The target is a GIY-YIG nuclease family protein from Spirochaetales.

Target sequence: MDYGISVQEKGEAVHYSIRWSPLELAERWSINAKVPAVAGVYEIYWMDDHNHLRMLSVGQTHYGGLRSEIRRLTDPELITDTKTKKTLEEQEIWFRYCPSHSPEIMADVVWYFKKTYFPENPGVEHSGRYRKIYMNESAPDKLIWVP

Starting minibinder sequence: SKRDVYKELAKSMVENMDFSEEIKSLNFDEMSEEELRKALRKMRAEIEAKKGKPGTEDRVQKLANNSSPEGQILLLRLFGQDEAADELEDFLNN

Folding the sequences together gives this model.
Amino acid sequence: MDYGISVQEKGEAVHYSIRWSPLELAERWSINAKVPAVAGVYEIYWMDDHNHLRMLSVGQTHYGGLRSEIRRLTDPELITDTKTKKTLEEQEIWFRYCPSHSPEIMADVVWYFKKTYFPENPGVEHSGRYRKIYMNESAPDKLIWVP
Amino acid sequence: SKRDVYKELAKSMVENMDFSEEIKSLNFDEMSEEELRKALRKMRAEIEAKKGKPGTEDRVQKLANNSSPEGQILLLRLFGQDEAADELEDFLNN
């Protein structure tokens, strides 16, 4: 299966089409076996009592790679924030990823999702290349609930 | 077709958000384009009535991202974002 990010530029605008990996339960063996050690974008979710996925984290990794970053973000022993640590310990954790070798594409994509899911404190900047960024997602898991 | 876009959006909204039993009982497969449009506006009204609950707008945006480009345009128009819908439509047609 070919996961990745397709790019369509027109003038000062860009459209990104993201092909996500399947959602997987965050278990050490699954991450080690299924996640490639390459650069990319990731999403970490927790499952609430109504079977809705709630976003815990969205980000990018370049030098560390998807495998080690997803392991770090889903291991409560490595997390210092008390609320996040408790969520990782008590809830079912899911993840998905999308490989990308372009820091600029990853920055734009993460910025777009941070603006969507964490609008009060997104904490990141886009690449600065475009005035407008459009997004389309494609995944085997049709629809993802967010907080 | 516009009907198919309306139908697919309505089905997706019902699958991902809480709606009244009136909405959940609808058979979108047998509804005309105009009936689907009216249903979508009622669904919008139910979502707007929940305005202020955390994550409502983000759920709509996530739904949009996972819709076809035509569905994204429709969703923007449904929520009164006609300028954004025009911009996306122009991008896709040029």

All structures and outcomes described here were predicted computationally, and none has been tested in the laboratory.

## Design 1: G55L

The mutation G55L, in a binder loop, made the modelled interaction stronger than that of the starting design. Neither glycine nor leucine made a lasting contact with the target, so the effect was probably indirect: leucine allows fewer backbone conformations and may have steadied the loop. Nearby, binder Glu57 and Asp58 gained salt bridges to target Lys132 and Lys115, respectively. This design became the reference, the best so far, on which the next mutation was made and judged.

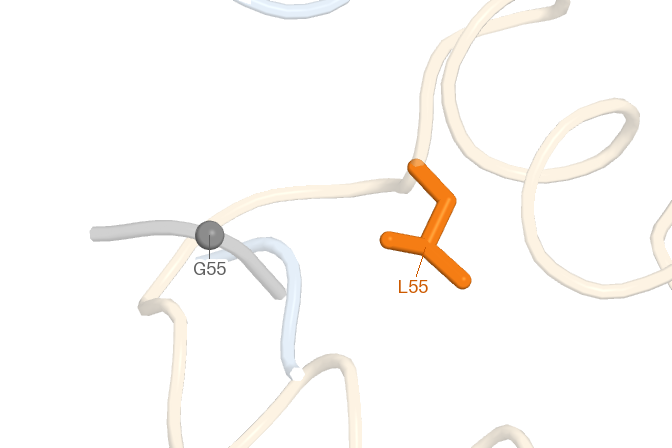
G55L, with the old binder laid onto the new pose, the old residue gray and the new one orange; target residues, blue in other close-ups, are too distant to appear. Throughout, dashed lines are the polar contacts of just the one model drawn; the text counts only contacts that most of the models share.

## Design 2: K51R

K51R, in helix 3, left predicted affinity essentially unchanged. Both positively charged side chains only grazed target Pro147. Binder Met17 lost its packing against target Trp145, and binder Arg59 its hydrogen bond to the backbone of target Val146, at no evident cost. Lys51 was retained.

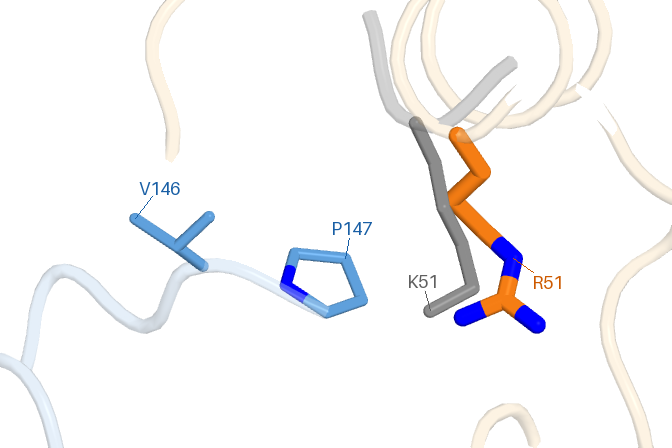
K51R beside target Val146 and Pro147.

## Design 3: K62V

With K62V, in helix 4, the modelled interaction became much stronger. The lysine had rested against target Tyr117 and Val146 and formed a salt bridge with Glu137, but it also lay near the target's positively charged Arg96. Valine instead packed against target Thr116 and Tyr117. Relieving the repulsion and placing a compact nonpolar group there probably outweighed the lost salt bridge. The reference now carried G55L+K62V.

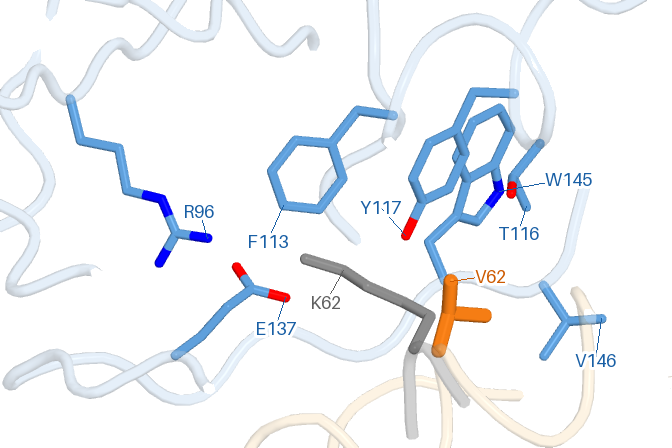
K62V among target residues including Arg96, Thr116, Tyr117 and Glu137.

## Design 4: L63A

L63A, one position further along helix 4, was expected to reduce affinity sharply. Leucine had packed against target Val146, whereas alanine touched Trp145. New contacts elsewhere, including binder Met13 against target Trp145, did not compensate. A methyl group was probably too small to replace leucine's hydrophobic contact with the target's C-terminal tail, and the reference kept Leu63.

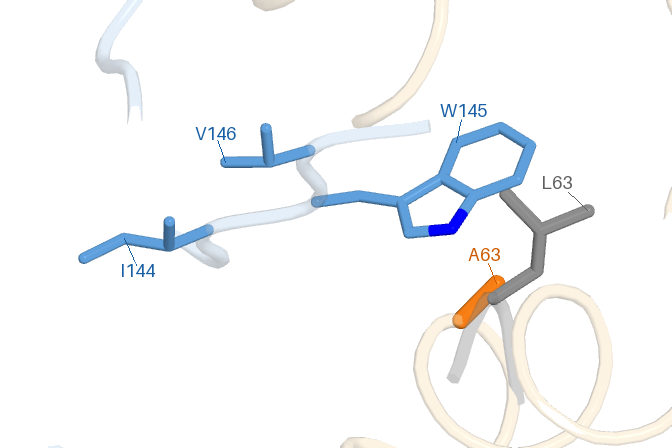
L63A with target Ile144, Trp145 and Val146.

## Design 5: D18H

The loop mutation D18H made the modelled interaction much weaker. Aspartate had lain against target His50, while histidine hydrogen-bonded to target His52 and packed against His52 and Ile144. These contacts alone do not explain the decline, though a negative charge may suit this histidine-bearing patch. The mutation was dropped.

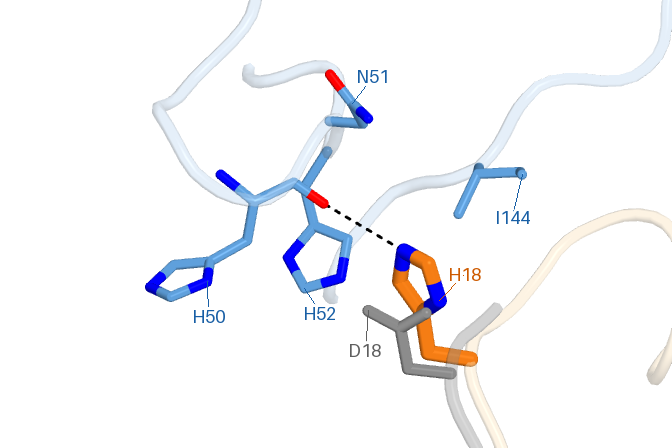
D18H near target His50, His52 and Ile144, with the old binder laid onto the new pose.

## Design 6: N65K

Predicted affinity fell with N65K, in helix 4. Asparagine had hydrogen-bonded to target Tyr112 and Glu137, while its backbone bonded to Asn136 and to the backbone of Glu137. Lysine formed salt bridges with target Glu43 and Glu137, but approached the like charge of Arg96, and its backbone paired with Ile144 instead. The short, neutral amide seemed better suited to this target strand, so Asn65 stayed.

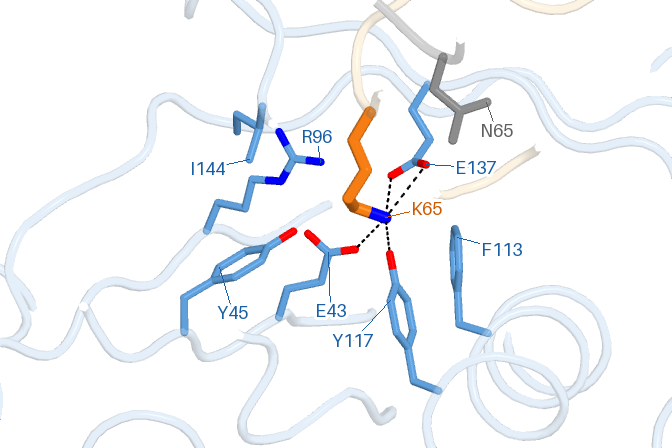
N65K with target Glu43, Tyr45, Arg96, Glu137 and Ile144, the old binder superimposed on the new pose.

## Design 7: F91V

F91V, in helix 6, greatly weakened the modelled interaction. Phenylalanine had spread across target Lys10, Ala13, His15 and Tyr134, with a hydrogen bond from its backbone to Lys10. Valine kept only the contact with Tyr134, suggesting that a large side chain was needed to span these strands. The reference kept Phe91.

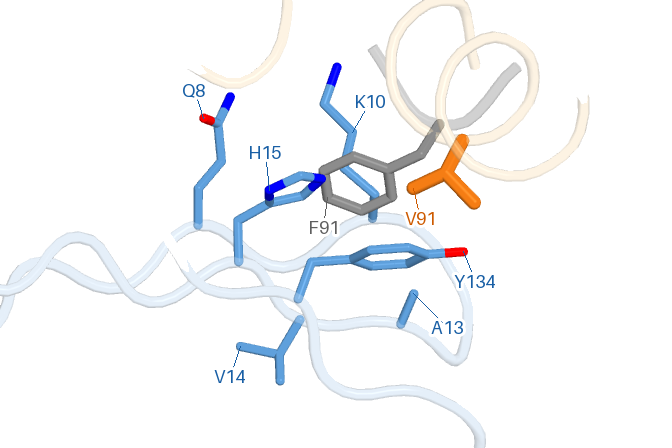
F91V facing target residues including Lys10, Ala13, His15 and Tyr134.

## Design 8: D18E

D18E made little difference to predicted affinity. The longer glutamate lay against target His52 rather than His50. Histidine at this binder position had also moved to His52 yet fared far worse, which suggests that keeping an acidic group mattered more than which target histidine it touched. Asp18 remained.

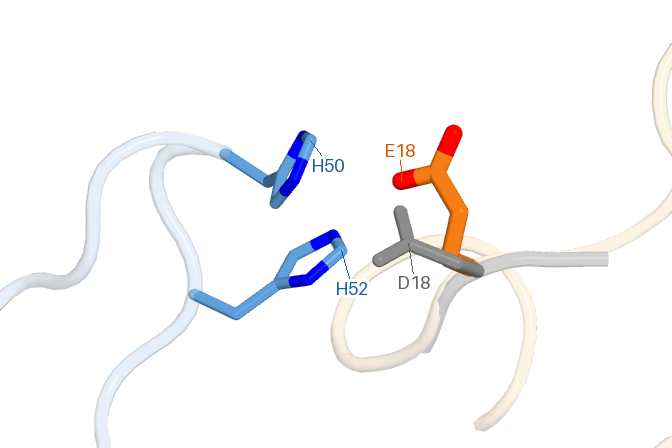
D18E next to target His50 and His52.

## Design 9: E87Q

The modelled interaction was about as strong after E87Q, in helix 6. The glutamate's backbone had hydrogen-bonded to target Tyr134, which glutamine only brushed. Neither that bond nor the charge appeared important, and the mutation was not carried forward.

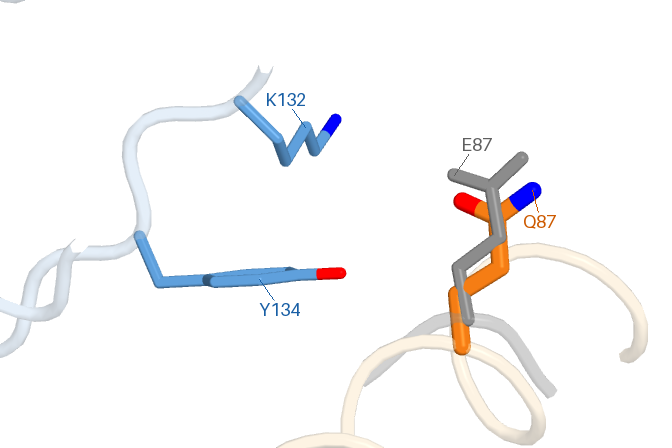
E87Q alongside target Lys132 and Tyr134.

## Design 10: L88F

L88F, also in helix 6, was expected neither to enhance nor to reduce affinity appreciably. Phenylalanine preserved leucine's packing against target Tyr134 and reached His15 as well. The site apparently had room for a larger hydrophobic group without rewarding it, so Leu88 stayed.

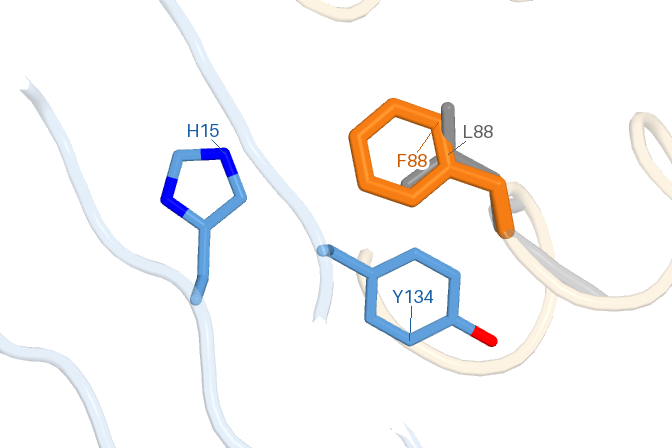
L88F with target His15 and Tyr134.

## Design 11: L88T

L88T weakened the modelled interaction. Threonine, shorter and more polar than leucine, scarcely reached target Tyr134. Together with the tolerance of phenylalanine, this suggested that the tyrosine ring needed a sizeable nonpolar partner. The reference was unchanged.

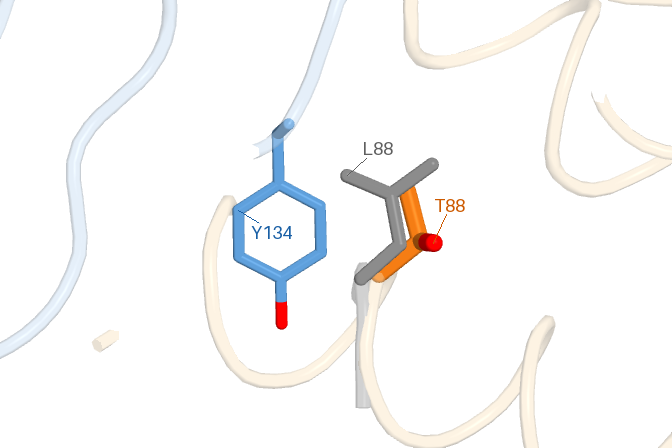
L88T beside target Tyr134.

## Design 12: R59Q

R59Q, in helix 4, was expected to enhance affinity. Arginine had hydrogen-bonded to the backbone of target Thr116 and packed against Val146 and Pro147; glutamine kept only the Val146 contact. Elsewhere, binder Leu9 and Leu55 gained packing against target Ile144 and Val146, respectively, and the backbone of binder Asn16 bonded to target Arg54, although binder Glu57 lost its salt bridge. The smaller, neutral side chain may have let the target's tail settle against the binder. R59Q joined G55L+K62V in the reference.

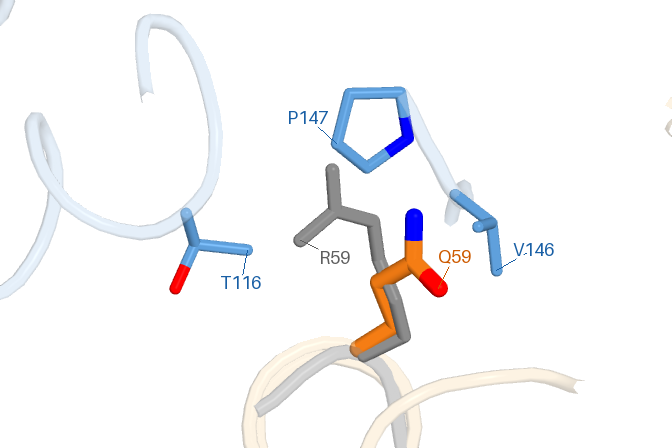
R59Q with target Thr116, Val146 and Pro147.

## Design 13: N16Y

The modelled interaction got weaker with N16Y, in helix 1. Asparagine had hydrogen-bonded to the backbone of target Lys142, packed against Ile144 and bonded through its own backbone to Arg54. Tyrosine merely lay against target Leu143, and binder Leu9 and Met17 lost their packing on the tail. The bulky ring probably disturbed a close polar fit, and Asn16 was kept.

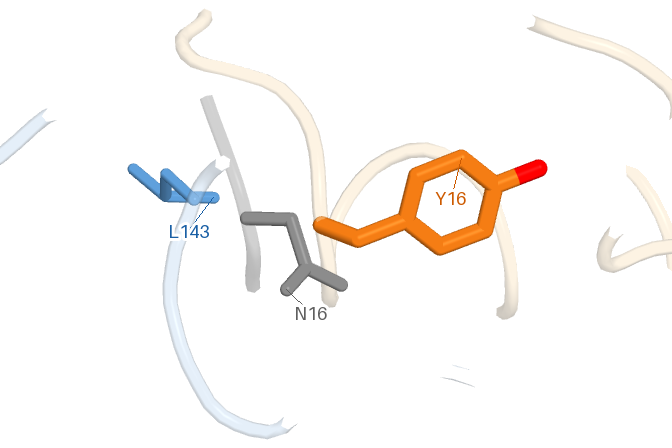
N16Y near target Leu143, with the old binder laid onto the new pose.

## Design 14: L88P

L88P caused a large drop in predicted affinity. Leucine had packed against target Tyr134, but the proline variant could not be placed reliably on the target, so its contacts are unknown. Proline lacks the backbone NH used in helical hydrogen bonding and may have distorted helix 6, which also carries Phe91. The mutation was discarded.

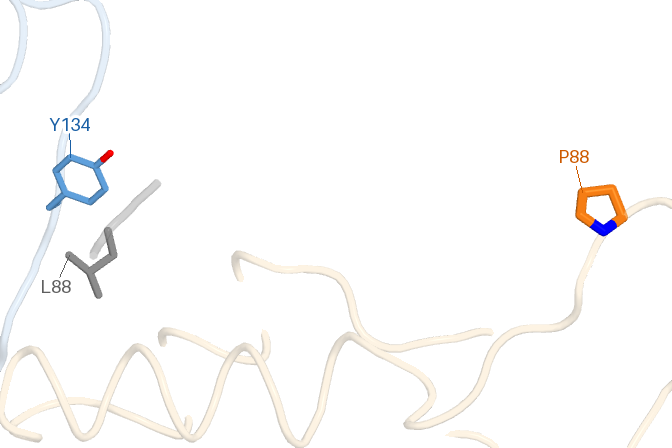
L88P and target Tyr134, with the variant laid onto the earlier design's pose.

## Design 15: N66E

N66E, in the loop after helix 4, was expected to reduce affinity. Asparagine had nestled against target Lys142 and Ile144, whereas glutamate touched Glu137 and hydrogen-bonded to the backbone of Leu143. The contacts gained with R59Q by binder Leu9, Asn16 and Leu55 disappeared. An added negative charge beside target Glu137 may have unsettled the tail's fit, and Asn66 stayed.

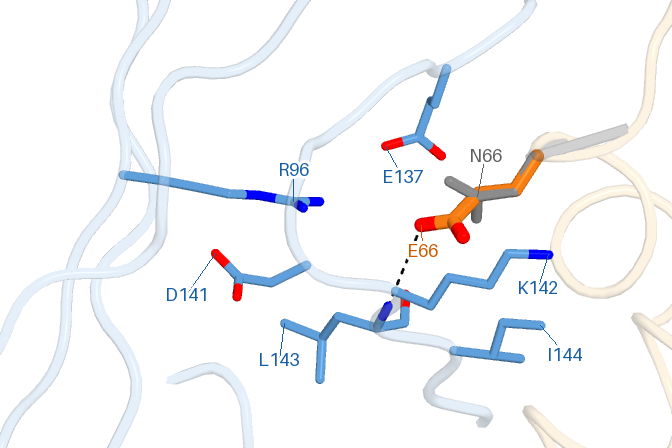
N66E among target residues including Glu137, Lys142, Leu143 and Ile144.

## The final design and what the target wants

The best design was G55L+R59Q+K62V, with a confidently predicted interface and a much stronger modelled interaction than the starting design.

Final sequence: SKRDVYKELAKSMVENMDFSEEIKSLNFDEMSEEELRKALRKMRAEIEAKKGKPLTEDQVQVLANNSSPEGQILLLRLFGQDEAADELEDFLNN

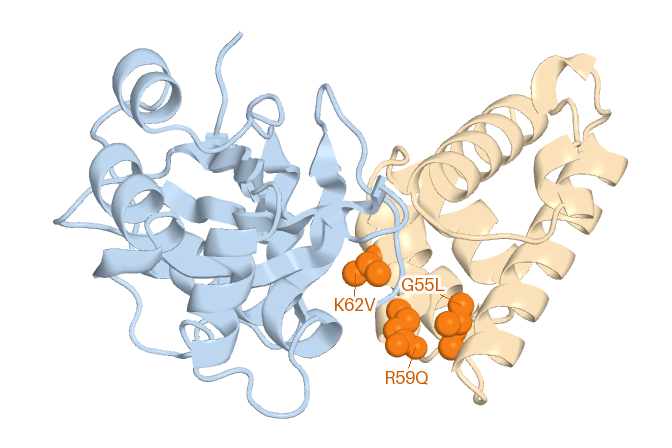
The whole final complex, with the target pale blue, the binder pale orange and the side chains that differ from the start as orange spheres.

Along the target's tail, from Lys142 to Pro147, the predictions favored hydrophobic packing supported by modest, neutral polar residues. Binder Leu55, Gln59 and Leu63 gathered around target Val146, while binder Leu9, Asn16 and Asn66 met Ile144. Against the target helix bearing Thr116 and Tyr117, they favored a compact nonpolar residue at binder position 62, with Asn65 nearby hydrogen-bonding to target Tyr112 and Glu137. On the strands around target Tyr134, they favored a large aromatic residue at binder position 91 and leucine or phenylalanine at 88. Near target His50 and His52, either acidic residue served at binder position 18.

The predictions disfavored positive charge at binder positions 62 and 65, close to target Arg96, even when it brought salt bridges. They also argued against smaller side chains at 63, 88 or 91, proline at 88, tyrosine at 16, histidine at 18 and glutamate at 66.